# Editing a minibinder against a bacterial AbiEii/AbiGii family protein

The target is a bacterial nucleotidyl transferase of the AbiEii/AbiGii toxin family.

Target sequence: MRKMATHDNIRFYEEILYPFQDEICHLIKNDNFYLSGGTCLSRFYYQHRYSDDLDFFYDGLNGSKEGFTIESREISKRISEKNRVEIEIDREYFKRIYVYKDKTPLKIEFVYENYKNIGDRQKHNEILIDTKQNLCANKITAIYDRKTVKDFIDLYYLMKEFNFDQAAVWAKEKMTLLDYEGLSIVFADNTLEGEVLLIKKIDINDFNIFKEKLIGQMFEYAKNSR

Starting binder: MKRVKRFRLAVFLSRNRDKLEGENRELFDFLLDLIENGKIKDEQFTPIFAYSYRFLLFGGISYDEFIEDIENYLKTGDEEYLDEYDFF

Co-folded model of the target and the binder:
Amino acid sequence: MRKMATHDNIRFYEEILYPFQDEICHLIKNDNFYLSGGTCLSRFYYQHRYSDDLDFFYDGLNGSKEGFTIESREISKRISEKNRVEIEIDREYFKRIYVYKDKTPLKIEFVYENYKNIGDRQKHNEILIDTKQNLCANKITAIYDRKTVKDFIDLYYLMKEFNFDQAAVWAKEKMTLLDYEGLSIVFADNTLEGEVLLIKKIDINDFNIFKEKLIGQMFEYAKNSR
Amino acid sequence: MKRVKRFRLAVFLSRNRDKLEGENRELFDFLLDLIENGKIKDEQFTPIFAYSYRFLLFGGISYDEFIEDIENYLKTGDEEYLDEYDFF
């Protein structure tokens, strides 16, 4: 479900959640982690929608698997000295915590990655942020696994700068469950799932044309990768 | 199926197990344990996860039968144990 953000939504994100996200970013203090995911895309590139979570990816090429575990736990401990932390998942390649400021929860994920970066990461808000090229590759990978409204809206903006063939080259090594038969089950209908709070208005007809084209490109890519 | 790096699948399984219930969640935990215990050789990785994905999509055998197929494949290296979904 897509809807334009209300005045109350704008106040919550701009006065409460985004300042809280910034406080967390200042506590990372480790250049092996960079901000990625929907919040990176929405806050630092397109300002097209609101985004709730923080996704910090670990640069495994310059760090190590063991470093990911140690360093993510050090960050979690540092955060816990200032805010209540609930650890939901703590595994070798992935960590999910919830951090609270008063009653406001913030989901934070730490994600191991060991792929060469495309482009040069920039520093914003005392944290390295991911590149649009890497974000595009990650979003292409994600839509083979799920059909969320947020992902398709993010790609609607990204695909104005990048075409599918280019993005597929970048995503090639990252695809986890590329299977034509599986894709046919997920996309038995083309109805997208989940919700999004929009900052920028989207032409519904233009978006639906984009959506159907992108789904077709996904099927062609999966078919040719059989 | 393309060859998938084990850390990438471990991330996927870890991130998404909460969305599942029952035997499907048990499958994700089983696969995570295989990855993290180091029981899977790199060349075994892709066949096991392709078979697991097909099991989730199609079923047709019990979870116990599925686990037995994986374990027999790991013991013998014989991919014929992973044959259930080879026809359409």

All structures and outcomes here are computed predictions rather than measurements.

## L57V

L57V is expected to weaken the complex greatly, so the starting design remains the incumbent, the best so far. Binder Leu57, in helix 3, rests against target Ile185. The shorter, branched valine may lose reach or suit the helix less well, but the variant cannot be placed reliably on the target.

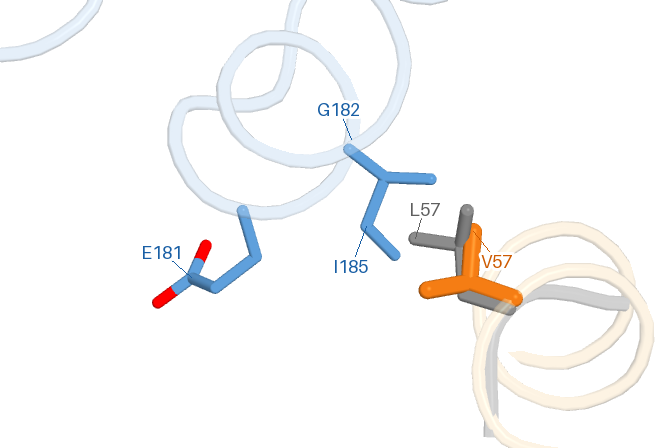
L57V overlaid on the earlier pose, with the old side chain gray, the new one orange, and target Glu181, Gly182 and Ile185 blue. Throughout, dashed lines are the polar contacts of just the one model drawn; the text goes by what most predictions agree on, which may be fewer bonds.

## S14K+L32Y+E36N

According to the prediction, the S14K+L32Y+E36N variant binds worse than the incumbent. Before the edits, binder Ser14 in helix 1 touches target Phe94, while Leu32 and Glu36 in helix 2 lie against target Arg91. Neutral asparagine cannot keep the Glu36 salt bridge to that arginine, but without a dependable pose no single edit can be blamed.

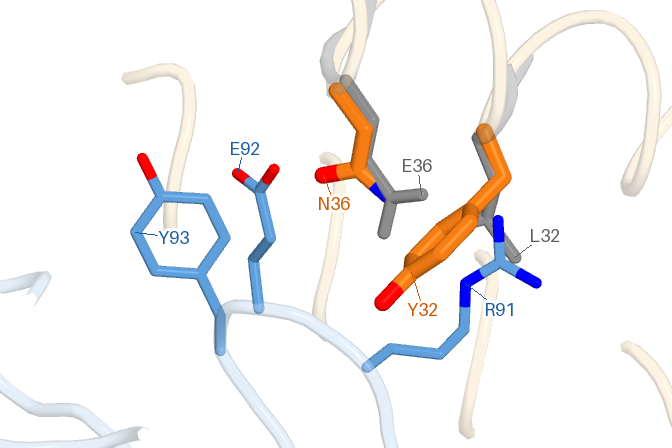
E36N and L32Y overlaid on the earlier pose beside target Arg91, Glu92 and Tyr93.

## D18G+E36V

Engineered into the incumbent, D18G+E36V sharply loosens predicted binding. The edits remove the acids that pair binder Asp18 with target Arg96 and binder Glu36 with target Arg91. Glycine may also destabilize helix 1, though the new binding geometry is uncertain.

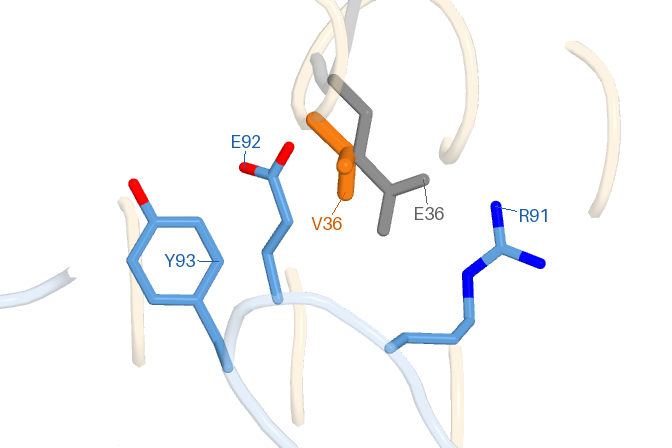
E36V overlaid on the earlier pose near target Arg91, Glu92 and Tyr93.

## R15L

R15L is expected to weaken the complex. Binder Arg15, in helix 1, forms salt bridges with target Asp55 and Glu109 and leans on target Phe94. No reliable pose emerges for leucine, which probably leaves those acids without a charged partner.

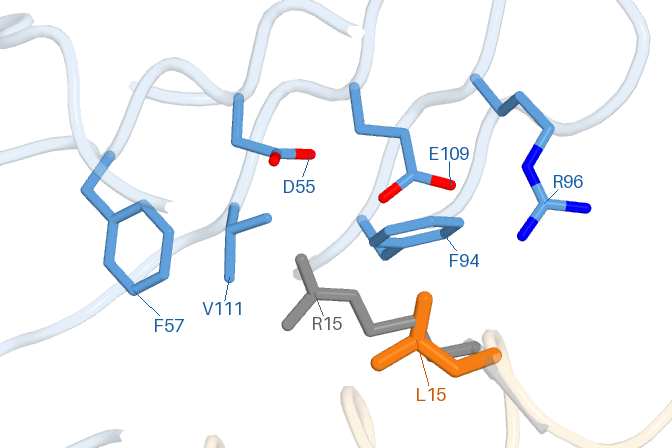
R15L among target Asp55, Phe94, Arg96 and Glu109.

## V4A+D18F

The prediction has V4A+D18F binding worse than the incumbent. Binder Val4, in the opening loop, only grazes target Thr176. Replacing binder Asp18 removes a possible repulsion from target Glu88, but also the salt bridge to target Arg96. That trade may be unfavorable, although the variant's placement is unresolved.

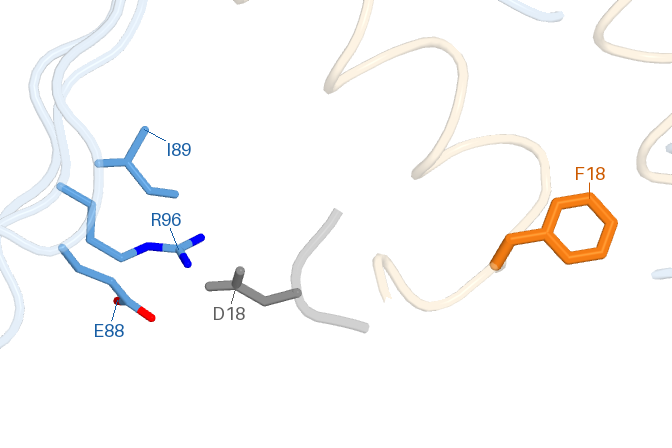
D18F overlaid on the earlier pose beside target Glu88, Ile89 and Arg96.

## S14A+F49Y+Y53F

Built into the incumbent, S14A+F49Y+Y53F greatly tightens predicted binding, and all three edits carry forward. Binder Ala14 keeps serine's contact with target Phe94. In helix 3, Tyr49 brushes target Met175, where phenylalanine had no lasting partner. Binder Phe53 settles against target Asp145 and Leu178, whereas tyrosine only skimmed the nearby surface.

Shedding hydroxyls at positions 14 and 53 may favor close packing, but the edits share the credit. Elsewhere, binder Arg6 gains a salt bridge with target Glu92, and binder Leu57 leaves target Ile185.

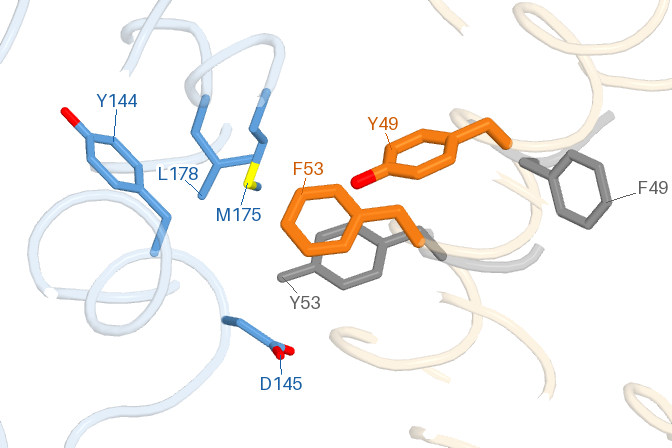
Y53F and F49Y near target Tyr144, Asp145, Met175 and Leu178, with the old binder overlaid on the new pose.

## R54Y+D64E

R54Y+D64E is expected to strengthen the complex, and this variant becomes the incumbent. Binder position 54, in helix 3, trades a salt bridge with target Asp179 for packing against target Ile185, a plausible match for an aromatic ring. Binder Arg8 also gains a salt bridge with target Asp145. Position 64, in helix 4, has no stable target contact with either acid, though an indirect contribution remains possible.

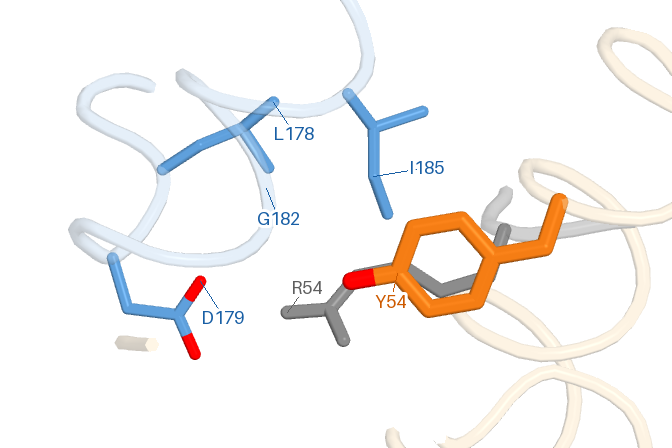
R54Y beside target Leu178, Asp179, Gly182 and Ile185.

## R8D

According to the prediction, R8D binds about as well as the incumbent, and it is not kept. This helix 1 position exchanges its salt bridge with target Asp145 for a hydrogen bond to target Tyr115. Binder Lys2 gains hydrogen bonds while Lys5 loses its own, so the changes may roughly cancel.

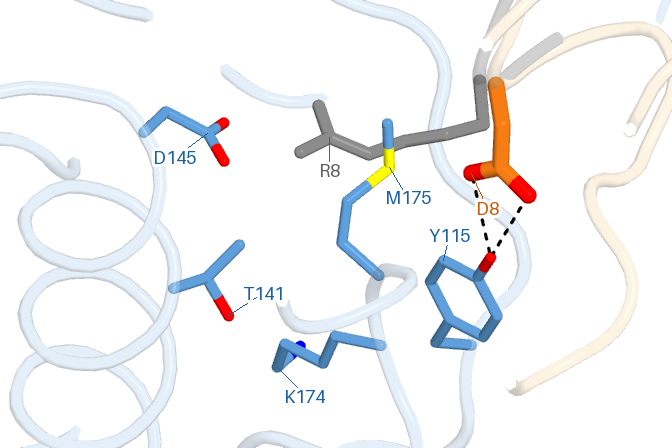
R8D near target Tyr115, Asp145 and Lys174.

## R8Y+R15F+L32W

Introduced together, R8Y+R15F+L32W severely loosen modelled binding. Aromatic rings cannot replace the salt bridges from binder Arg8 to target Asp145 or from binder Arg15 to target Asp55 and Glu109. Tryptophan may also crowd target Arg91, but no trustworthy pose is available to distinguish these explanations.

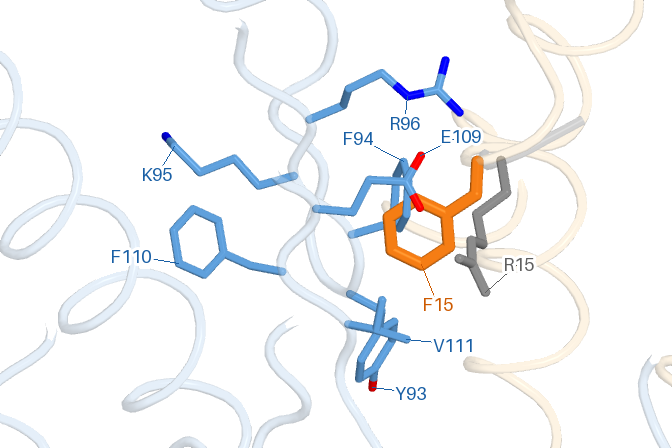
R15F overlaid on the earlier pose among target Phe94, Arg96, Glu109 and Val111.

## V11F

V11F is expected to weaken the complex greatly. Binder Val11, in helix 1, nestles against target Tyr93 and Val111; phenylalanine keeps Val111 but meets Phe94 in place of Tyr93. Binder Arg15 loses its salt bridge to target Asp55 and approaches the like-charged target Arg146. The bulky ring may therefore disturb the fit a helical turn away.

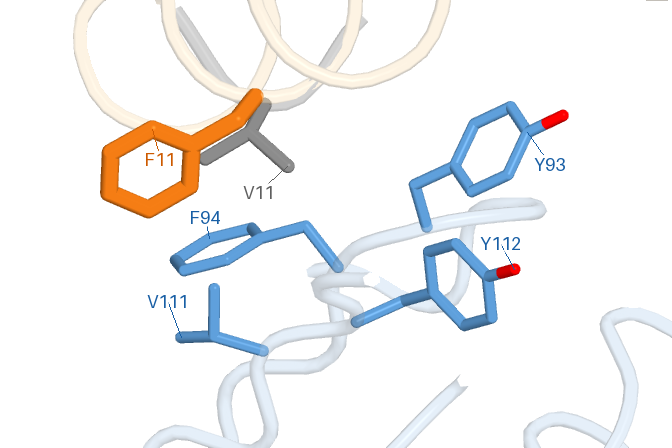
V11F among target Tyr93, Phe94, Val111 and Tyr112.

## R8E

In the prediction, R8E binds better than the incumbent and replaces it. The salt bridge to target Asp145 disappears, but binder Glu8 both hydrogen-bonds to target Tyr115 and lies against it. Glutamate's extra methylene may supply packing that aspartate lacks, which suggests that reach matters as well as charge. Binder Lys2 also gains a hydrogen bond to the backbone of target Glu173.

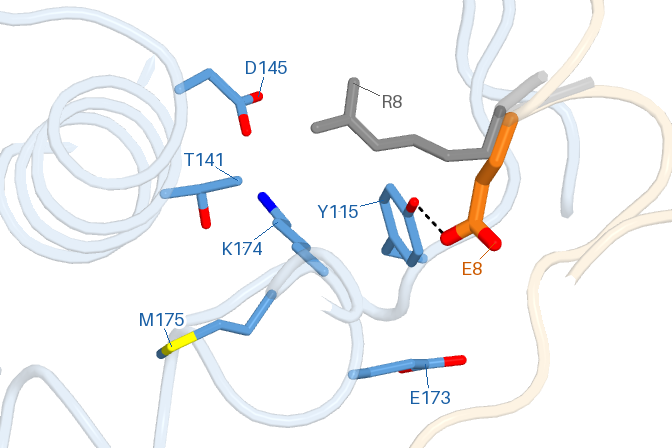
R8E near target Tyr115, Asp145 and Glu173.

## D33F+Y49L+F53L

Engineered into the incumbent, D33F+Y49L+F53L loosens predicted binding. In helix 2, binder Phe33 only glances off target Arg91, where aspartate formed a salt bridge. Binder Tyr49 by now rests on target Thr176, and leucine shifts that contact to Met175. Binder Leu53 keeps target Leu178 but loses Asp145. Lost charge pairing and reduced packing could both contribute.

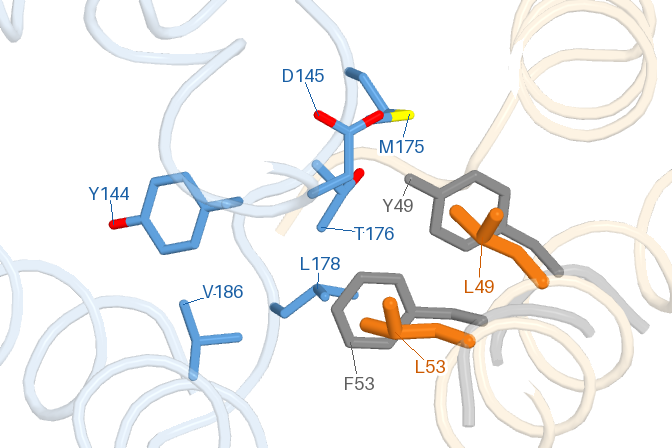
F53L and Y49L beside target Asp145, Met175, Thr176 and Leu178.

## V4L+F7L+D29Q

A much weaker complex is expected with V4L+F7L+D29Q. Binder Phe7, in helix 1, spans target Tyr93 and the stretch from Tyr112 to Tyr115, while leucine reaches only Tyr93 and Tyr112. In helix 2, Gln29 loses aspartate's salt bridge to target Arg91. New packing of binder Leu4 against target Met175 apparently cannot compensate.

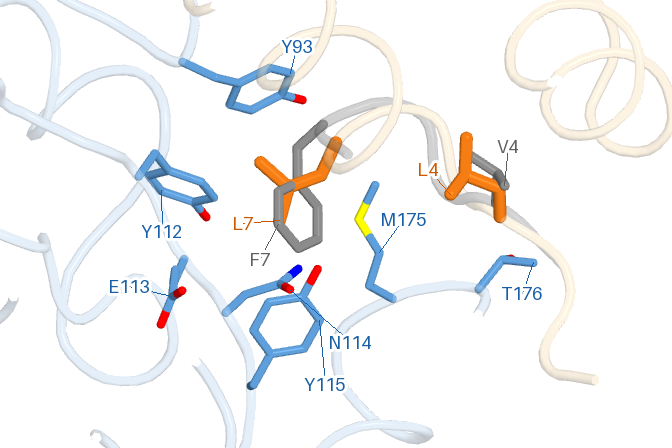
F7L and V4L near target Tyr93, Tyr112, Tyr115 and Met175.

## A14S+Y49W

According to the prediction, A14S+Y49W binds far worse than the incumbent. Binder Ser14 still touches target Phe94, while Trp49 meets target Met175 instead of Thr176. Helix 3 contacts rearrange, with binder Phe53 leaving target Asp145 and binder Tyr54 leaving target Gly182, and binder Asp29 loses its salt bridge. The larger ring, the restored hydroxyl or both may be responsible.

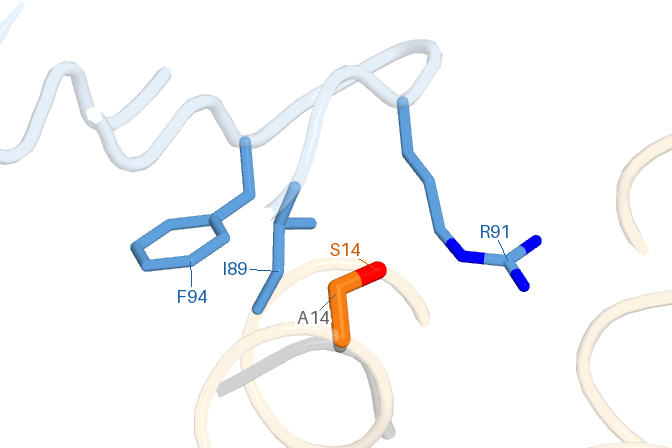
A14S beside target Ile89, Arg91 and Phe94.

## K5R

Placed in the incumbent, K5R roughly preserves predicted binding and is not retained. This binder loop residue swaps a salt bridge with target Glu173 for a hydrogen bond to the backbone of target Asn114, apparently an even exchange.

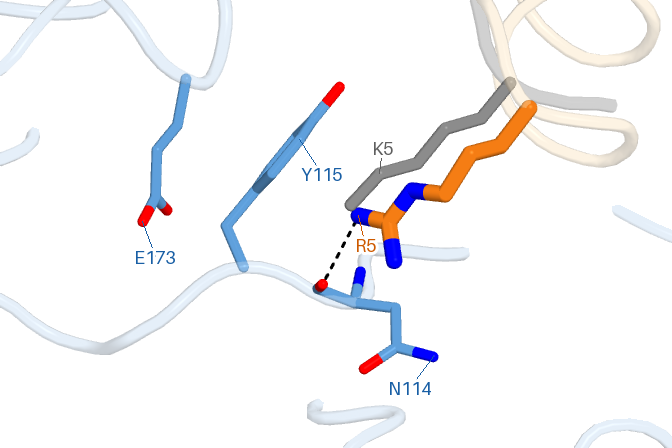
K5R near target Asn114, Tyr115 and Glu173.

## A14F

A14F is expected to weaken the complex. Binder Phe14 keeps alanine's contact with target Phe94 and adds Ile89. However, binder Val11 loses target Tyr93, and binder Arg15 loses its salt bridge to target Asp55 and its backbone hydrogen bond to target Arg96. As with V11F, extra bulk seems to unsettle neighboring interactions.

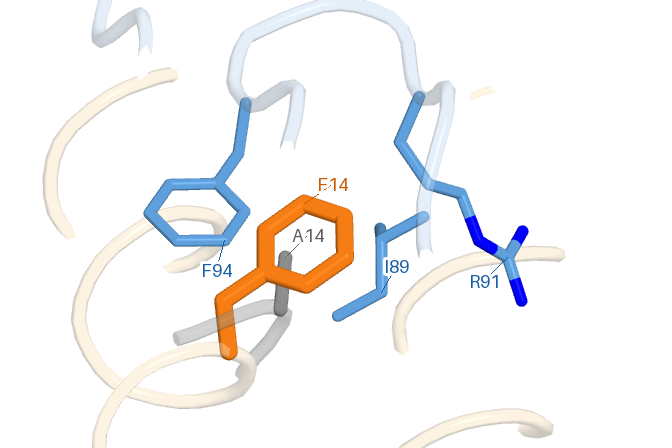
A14F beside target Ile89, Arg91 and Phe94.

## R8E+S14A+F49Y+Y53F+R54Y+D64E

The last incumbent is the best design overall, and it is predicted to bind far better than the start, with a confidently modelled interface.

Final binder: MKRVKRFELAVFLARNRDKLEGENRELFDFLLDLIENGKIKDEQFTPIYAYSFYFLLFGGISYEEFIEDIENYLKTGDEEYLDEYDFF

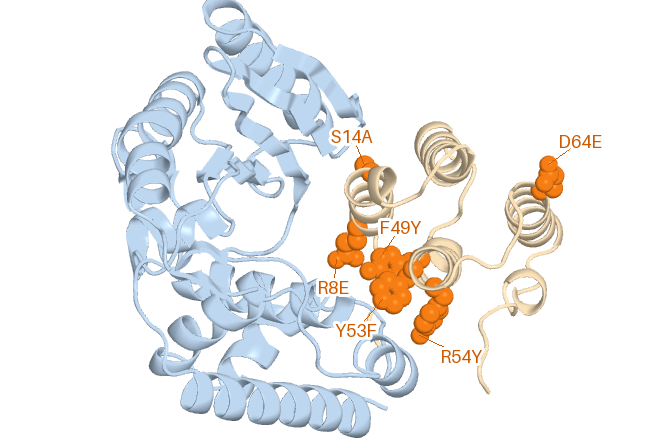
The final complex, with the target pale blue, the binder pale orange and side chains that differ from the start as orange spheres.

The predictions favor a close fit between binder helix 1 and target Tyr93, Phe94 and Tyr115. That means a broad ring at Phe7, compact side chains at Val11 and Ala14, and glutamate over aspartate or arginine at position 8. They also favor complementary charges: binder Arg15 facing target Asp55 and Glu109, binder Asp18 facing target Arg96, and binder Asp29, Asp33 and Glu36 around target Arg91. On helix 3, they favor aromatic Tyr49, Phe53 and Tyr54 against target Thr176, Leu178 and Gly182. Support for Phe7, the arginine-facing acids and the helix 3 aromatics comes only from combined edits.

The predictions discourage phenylalanine at binder positions 11 and 14, hydrophobic replacements for Arg15, removal of the arginine-facing acids and, at least in the starting design, valine at position 57.